Swaps at the interface between a nanobody and the transposon protein TnpB

The surface this binder covers is a patch of exposed strands edged by loops, where greasy and aromatic side chains sit beside charged ones. It belongs to TnpB, an accessory protein of IS66 family insertion sequences, here from Steroidobacter; the chain shown may be one domain of it. The binder is a nanobody, a single antibody domain that reaches its target mainly through three loops, CDR1, CDR2 and CDR3. Every structure here, and every gain, loss or tie, is a computed estimate, not a measurement.

Target sequence: MMRPGAEVAVYLCVAPVDGRKQAASLALLVEQSLGRNVFEPALYVFTTRRRDRVRILYWERNGLCLWSKRLEQQQFIWPRSAPGETVTMNGRTLNALLDGFDVFSQGHRELEIRRVG
Starting binder sequence: QVQLQESGGGLVQAGGSLRLSCAASGSSVSDNVMTWYRQAPGKQREWVATMASNGMKKYASSVEGRFTLSRDNAKNTVYLQMNSLKPEDTAVYYCNLFRGFRSYWGQGTQVTVSS

Here is the predicted structure of the unmutated complex.
């Protein structure tokens, strides 16, 4: 996966998701938990309970793609879990999160937390 | 450099029709995911419809049955045919091209539906 463009829309699911779910199951979660359609051109971001993995679901040209990154001996810094919460950010903030930085407690101005449902 | 230019907006009475165009340069509409969004004053931007590169089309429930996507690859242009327009369809309509984890946006075209 190339680095996300700085302005691409990113929707992050706050609640951890079972790491065994595949692209089709995650697409259902986009609709059910994030209140969005996977055909909306964005990056849909998930983590597992251990927070050592990030998975990014997106539609690329003619198909559904699932990208994954796992940290060795570290965890991604994730917002606190609340049912139905989604964090909206852009690709710039996502790139910082993927590099292991804390983007939630340091006042990143492009973050928006919205409860779905 | 990818550039998008929307056109075809205007003032129309409820029940009327408009056809929006999105002309692209710097990338092919047939190779990319092409999407229409709209934004009414004071509201968040709303997804309207998406055409995947293979021609598969999806519509928001609020417009399904009334709006139709099409494209003309020779003109590198995507169209949104809007029929049975309602005052609630009043918004600025934006074209989006999504490729390689990047979004490209046009400047928008105003659609105003009077009652």
């Amino acid at each position: 996966m190339m680095r996300p463009g700085a302005e691409v829309a990113v929707y992050l699911c706050v609640a951890p998701v079972d790491g065994r779910k595949q692209a089709a199951s995650l697409a259902l979660l986009v609709e059910q938990s994030l209140g969005r359609n996977v055909f909306e051109p964005a990056l849909y971001v998930f983590t597992t309970r251990r927070r050592d993995r990030v998975r990014i679901l997106y539609w690329e040209r003619n198909g559904l793609c699932l990208w994954s990154k796992r940290l060795e001996q570290q965890q991604f810094i994730w917002p606190r879990s609340a049912p139905g919460e989604t964090v909206t950010m852009n690709g710039r903030t996502l790139n910082a999160l993927l590099d292991g930085f804390d983007v939630f407690s340091q006042g990143h101005r492009e973050l928006e937390i919205r409860r779905v449902g | 450099q990818v550039q998008l230019q929307e056109s075809g907006g205007g003032l129309v009475q409820a029940g009327g029709s408009l056809r929006l165009s999105c002309a692209a340069s710097g990338s092919s509409v047939s190779d990319n995911v092409m999407t229409w969004y709209r934004q009414a004053p004071g509201k968040q931007r709303e997804w309207v419809a998406t055409m995947a590169s293979n021609g598969m089309k999806k519509y928001a429930s609020s417009v399904e049955g009334r709006f139709t996507l099409s494209r003309d690859n020779a003109k590198n242009t995507v169209y949104l045919q809007m029929n049975s327009l309602k005052p609630e369809d009043t918004a600025v309509y934006y074209c989006n091209l999504f490729r390689g984890f990047r979004s490209y946006w046009g400047q928008g075209t105003q659609v105003t539906v009077s009652s």

Residues are numbered sequentially along each chain. On the target, strand residues L43, I56, Y58, W59, E60 and W67 form the middle of the patch, and loop residues M2 to G5, V8, N37, F39 to A42, R61 and N62 surround it. In the starting model, the binder's CDR3 residue F101 lies against target M2, P4, L43 and Y58, while F98 covers V8 and P41. CDR2 runs along F39, W59, R61 and N62, and CDR1 places D31 in a salt bridge with R61. Each trial alters the running best, the most favorable design so far, and replaces it only if the prediction improves.

Trial 1. The swap is A52Q, in CDR2, and it brings a large predicted loss against the starting design, which stays the running best. A52 is a small side chain resting on target W59. With Q52 the model finds no dependable placement for the binder, so there are no new contacts to compare. Glutamine is larger and more polar than alanine, which may suit this aromatic neighbor poorly.

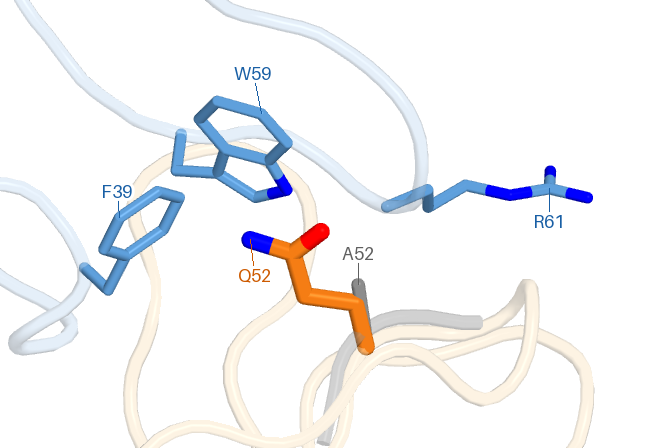
Binder swap A52Q near target F39, W59 and R61, with the old side chain in gray, the new one in orange and target residues in blue. Here and below, any dashes link polar atoms that lie close in one sampled model; the text follows the consensus of the predictions, so the two can differ.

Trial 2. V33Y in CDR1 is paired with F98V in CDR3. The pair gives a large predicted loss, and the running best is unchanged. Before the swaps, V33 touches target R61 and F98 covers V8 and P41; afterwards the pose is unreliable. Valine offers less greasy surface than phenylalanine, a possible reason, but the pair cannot show which swap does the harm.

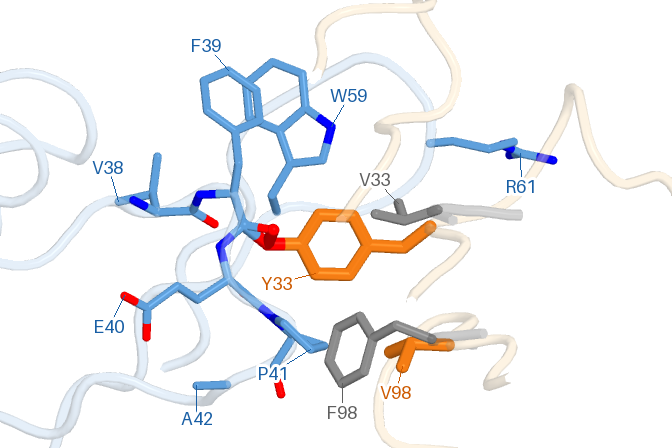
Binder swaps V33Y + F98V near target V38, F39, E40, P41, A42, W59 and R61.

Trial 3. S53D + R102S joins a CDR2 swap to a CDR3 swap. A large predicted loss follows, so neither is kept. S53 is closely tied to target R61, through a backbone-to-backbone hydrogen bond and another from its side chain to the R61 backbone, while R102 lies against G5. The new model is too uncertain to show what replaces these contacts, and the two effects cannot be separated.

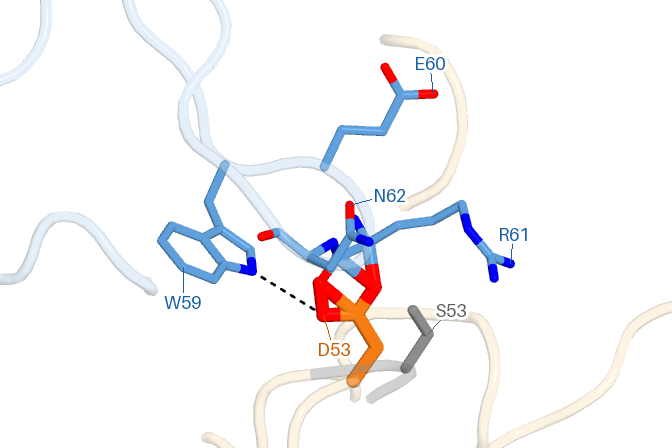
Binder swap S53D near target W59, E60, R61 and N62.

Trial 4. Here S53D comes with F101T in CDR3, and again the prediction is a large loss from the running best, which stands. F101 fills a greasy area made by target M2, P4, L43 and Y58. Threonine is smaller and more polar, so it would probably fill that area less well. No trustworthy pose emerges to test this, and S53D may share the blame.

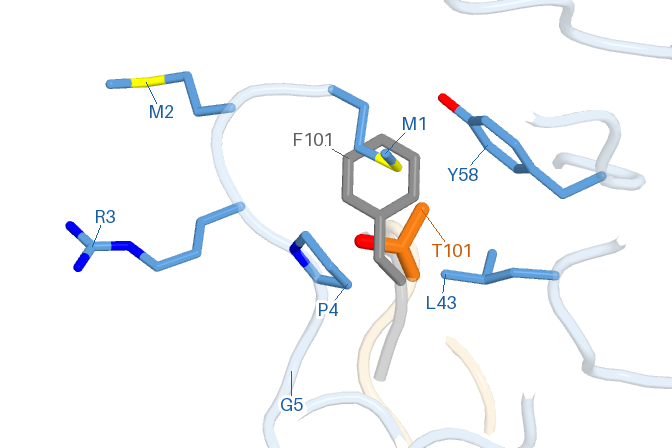
Binder swap F101T near target M1, M2, R3, P4, G5, L43 and Y58.

Trial 5. S53Y is tried alone. It too produces a large predicted loss, leaving the running best in place. Serine's small side chain fits close to target R61 while hydrogen bonding to its backbone. Tyrosine is far bulkier, and crowding is a plausible reason that the model no longer settles on one arrangement.

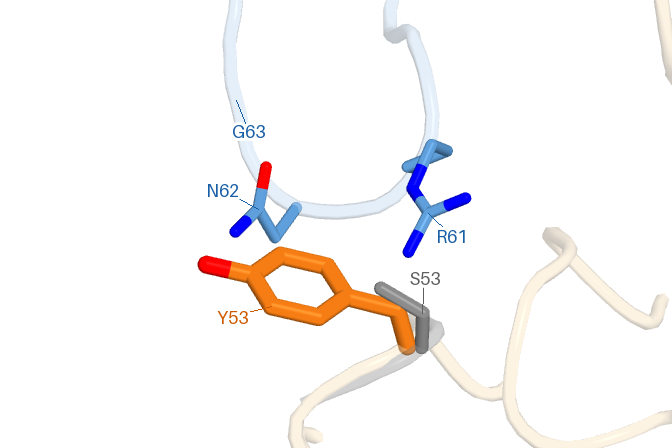
Binder swap S53Y, laid onto the earlier design's pose, near target R61, N62 and G63.

Trial 6. Two CDR2 swaps, S53T + M56R, are made together. The result is a large predicted loss, and the running best holds. M56 originally rests on target F39, and S53 on R61. Arginine trades a greasy side chain for a charged one beside an aromatic ring, but with no firm pose and two swaps at once, the cause stays open.

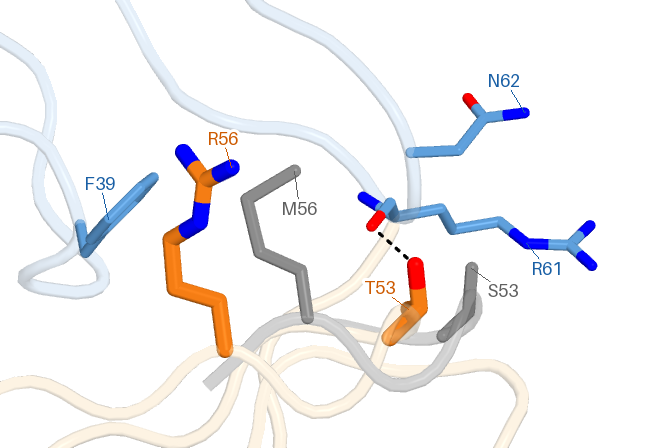
Binder swaps S53T + M56R near target F39, R61 and N62.

Trial 7. S53T is now tested by itself, and it alone is enough for a large predicted loss against the running best, which does not change. Threonine keeps serine's hydroxyl and adds only a methyl group. Since the chemistry is so similar, the likelier problem is lack of room beside target R61, though the model gives no reliable pose to confirm it.

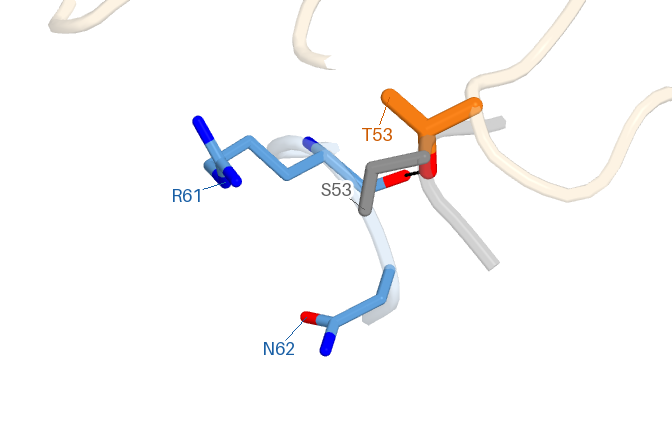
Binder swap S53T near target R61 and N62.

Trial 8. S103I changes a CDR3 residue at the edge of the interface. The outcome is a predicted loss, and the running best is kept. S103 makes only marginal contact with target V8 and P41. Isoleucine could in principle add greasy contact there, yet the modelled complex becomes uncertain; its extra bulk may not fit.

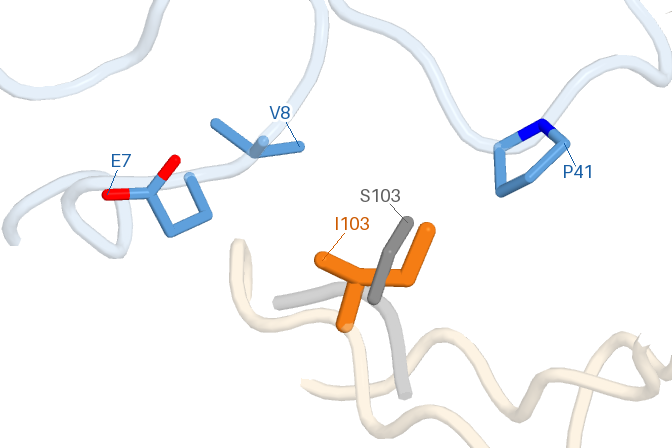
Binder swap S103I near target E7, V8 and P41.

Trial 9. F101M returns to the center of CDR3. It yields a large predicted gain, so M101 is carried forward in a new running best. Contact with target P4, L43 and Y58 persists, as does the backbone hydrogen bond with G5. M101 gives up M2 but reaches W67, and nearby F98 now also touches A42. Methionine is greasy and flexible, which probably helps it follow this uneven surface.

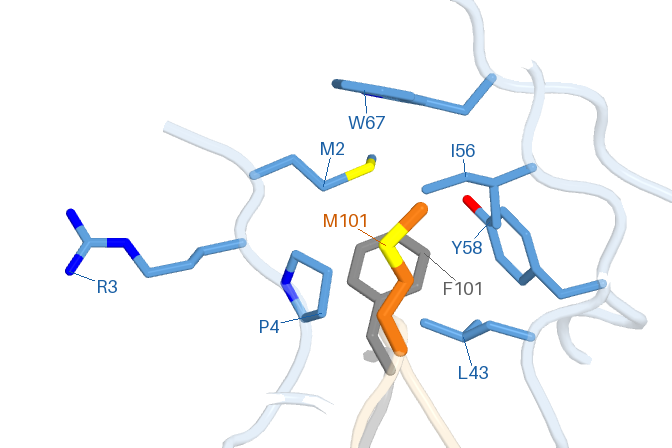
Binder swap F101M near target M2, R3, P4, L43, I56, Y58 and W67.

Trial 10. M101L + S103V changes two CDR3 positions of the running best. The pair brings a predicted loss, and M101 and S103 stay. L101 regains target M2 but loses L43 and W67, perhaps because leucine is shorter than methionine. V103 gains contact with E7 and V8. Elsewhere, binder Y37, T50 and N54 lose contacts with E40, F39 and N62. The share due to each swap is unknown.

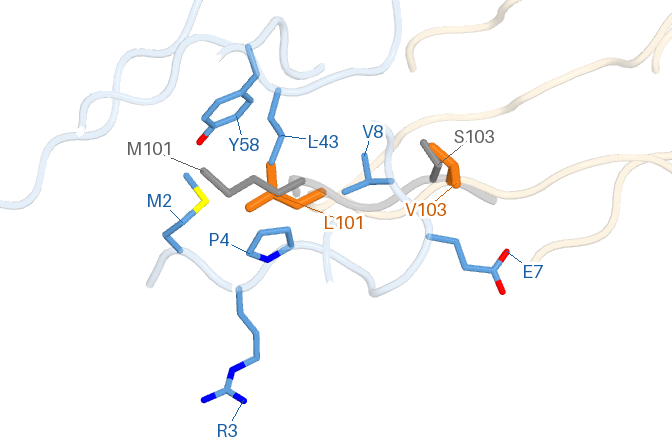
Binder swaps M101L + S103V near target M2, R3, P4, E7, V8, L43 and Y58.

Trial 11. With S53E, the prediction is a large loss relative to the running best, and S53 remains. This time there is a pose to read: E53 still touches target R61, but the hydrogen bonds that S53 made with R61 and N62 are gone. T50 and N54 also lose their contacts with F39 and N62. Glutamate's opposite charge to R61 does not compensate, and its larger size may be what disturbs the fit.

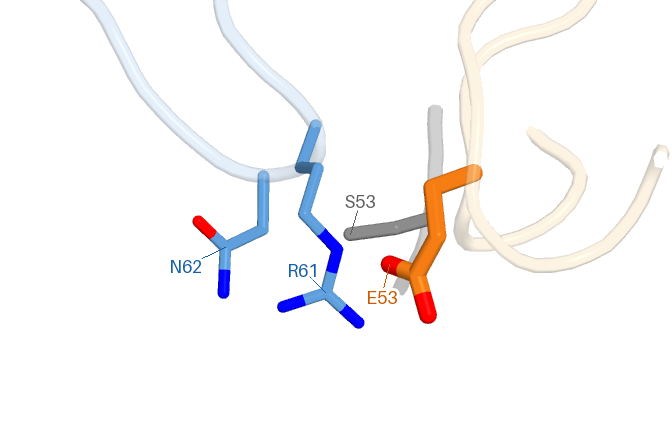
Binder swap S53E near target R61 and N62.

Trial 12. R99G + S103V, both in CDR3, are tested together and give a large predicted loss; the running best survives. R99 sits close to target R61, and two positive charges should repel, so removing one might look helpful. Yet G99 only grazes E60, and contacts from V33, Y37 and T50 to R61, E40 and F39 disappear. V103 does touch E7 and V8. Lost side-chain contact at 99 may contribute, but the pair leaves this unsettled.

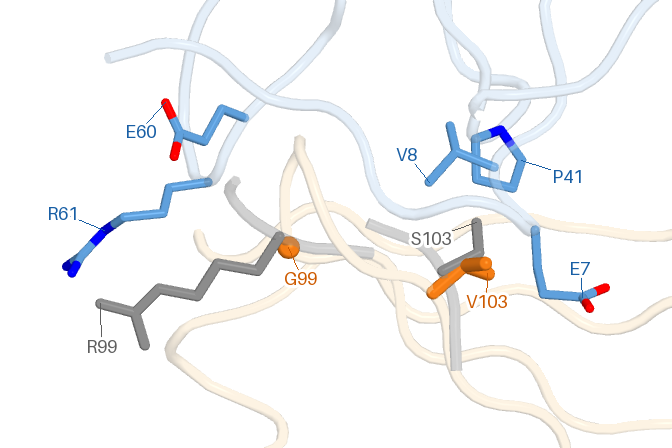
Binder swaps R99G + S103V near target E7, V8, P41, E60 and R61.

Trial 13. The next pair is G100E + S103K, again in CDR3. A large predicted loss results, and neither swap is adopted. The backbone of G100 hydrogen bonds to target E60, so a glutamate here puts a negative charge near another, a likely source of repulsion. The model offers no dependable pose, and K103 could be at fault as well.

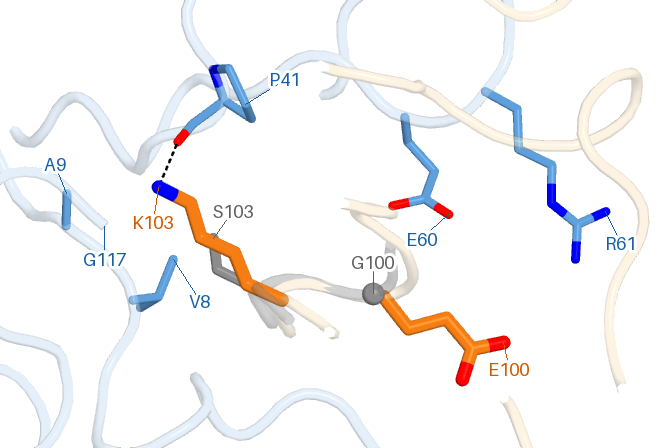
Binder swaps G100E + S103K near target V8, A9, P41, E60, R61 and G117.

Trial 14. T50N, in CDR2, leads to a predicted loss, so T50 stays in the running best. Curiously, N50 keeps both the packing on target F39 and the hydrogen bond to its backbone. K58 even gains a salt bridge with E31, and N96 touches P41, while Y37 and N54 let go of E40 and N62. The contacts do not clearly explain the loss.

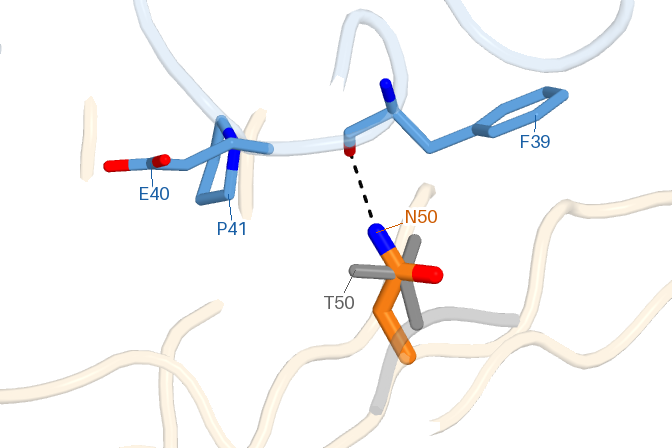
Binder swap T50N near target F39, E40 and P41.

Trial 15. A52D + M56F alters two CDR2 positions and gives a predicted gain; both swaps enter the new running best. D52 still lies on target W59 and now hydrogen bonds to it, something alanine's side chain cannot do. F56, by contrast, has no lasting contact with the target, where M56 had touched F39. The new bond is a reasonable explanation, but the swaps were not tested apart.

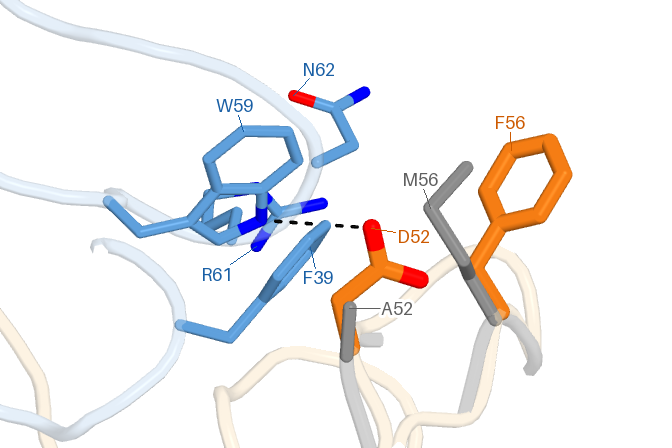
Binder swaps A52D + M56F near target F39, W59, R61 and N62.

Trial 16. D52F follows at the same CDR2 position, with no meaningful predicted change, so D52 is retained. F52 loses the hydrogen bond to target W59 but packs on both W59 and F39. Aromatic contact seems to make up for the lost polar one.

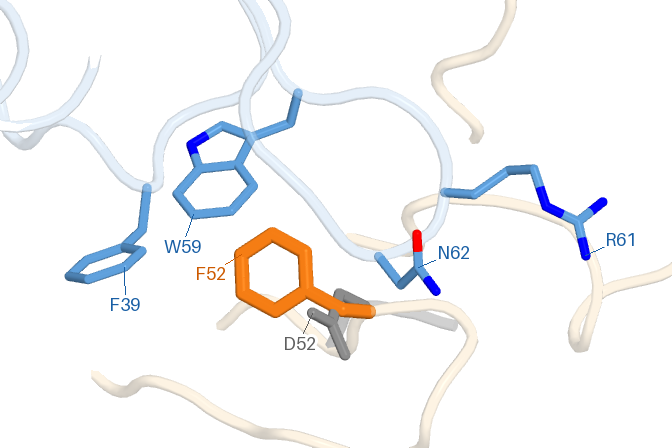
Binder swap D52F near target F39, W59, R61 and N62.

Trial 17. F98Y adds just one hydroxyl to a CDR3 phenylalanine, and the prediction is a large loss; F98 stays in the running best. F98 packs against target V8, P41 and Y58. A polar group may be unwelcome in such greasy surroundings, although the new pose is too uncertain to show where it goes.

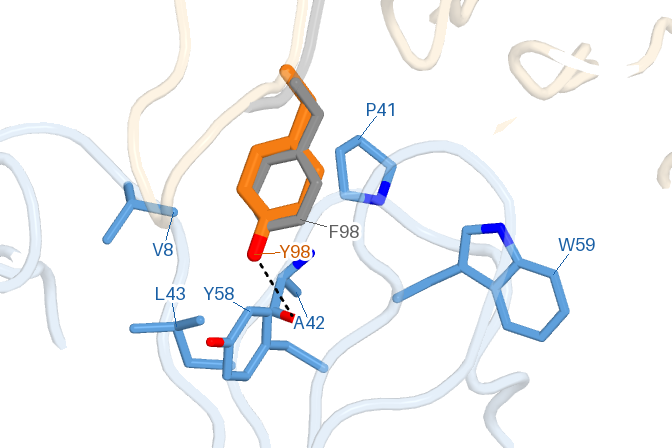
Binder swap F98Y near target V8, P41, A42, L43, Y58 and W59.

Trial 18. V33Y in CDR1 joins G100R in CDR3. Together they bring a predicted gain and become part of the running best. V33 touched only target R61, whereas Y33 packs on P41 and W59 and hydrogen bonds to W59 and to the backbone of F39. T50 and D52 lose their own hydrogen bonds to those two residues. R100 keeps the backbone bond to E60. Tyrosine's ring and hydroxyl plausibly account for the added contacts, but R100 may also contribute.

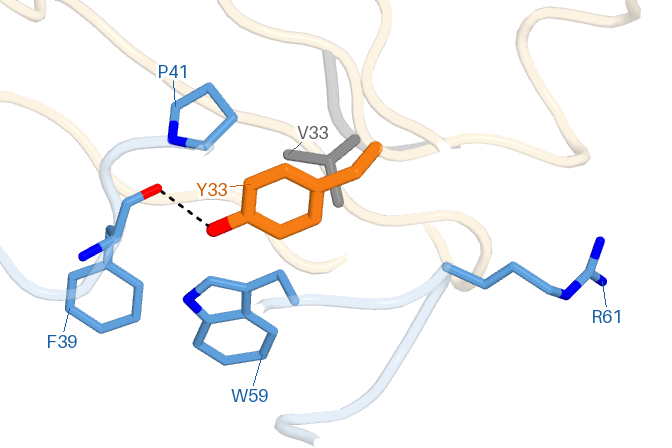
Binder swap V33Y near target F39, P41, W59 and R61.

Trial 19. D31Y, in CDR1, makes no real predicted difference, and D31 is kept. The backbone hydrogen bond to target R61 remains. The salt bridge gives way to packing on the same arginine, so one favorable contact probably stands in for the other.

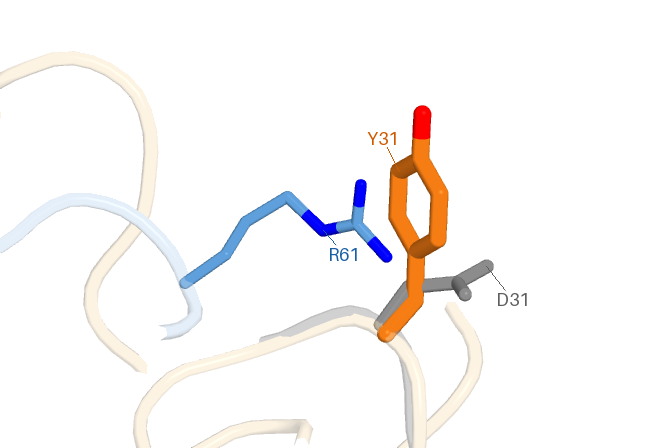
Binder swap D31Y near target R61.

The overall best is the design from trial 18, a large predicted gain over the start. It carries V33Y, A52D, M56F, G100R and F101M, and its modelled interface is confident.

Best binder sequence: QVQLQESGGGLVQAGGSLRLSCAASGSSVSDNYMTWYRQAPGKQREWVATMDSNGFKKYASSVEGRFTLSRDNAKNTVYLQMNSLKPEDTAVYYCNLFRRMRSYWGQGTQVTVSS

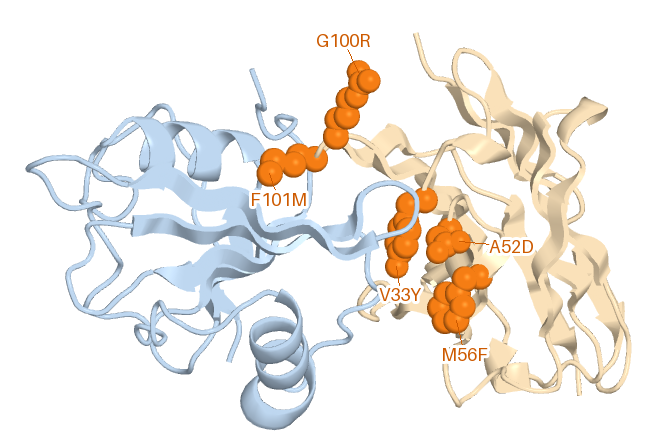
The whole complex, target in pale blue and binder in pale orange, with the side chains that differ from the start as orange spheres.

What this target wants from a binder

The predictions favor a greasy CDR3 core. At 101, a flexible methionine facing target P4, L43, Y58 and W67 does better than phenylalanine; leucine and threonine fared worse, though only alongside other swaps. At 98, phenylalanine is best kept against V8 and P41: tyrosine alone is costly, and valine failed within a pair.

In CDR2, position 53 calls for serine. Threonine, tyrosine and glutamate each bring a large predicted loss, and aspartate appears only in losing pairs, so anything larger beside R61 is best avoided. Position 52, near W59, accepts aspartate or phenylalanine about equally in the improved design, while glutamine failed in the original one. Threonine is preferred over asparagine at 50, for reasons the contacts leave unclear.

In CDR1, tyrosine at 33 looks useful for reaching F39, P41 and W59, but its gain came with G100R and its earlier pairing with F98V failed. At 31, aspartate and tyrosine both suit R61.

Near E60, arginine at 100 sits in the best design and glutamate in a losing pair, which hints that negative charge is unwelcome there. Keeping R99 also seems prudent, since it forms a salt bridge with E60 in the best model. At 103, small serine is the safest choice: isoleucine alone is predicted to hurt, and valine and lysine appear only in losing pairs.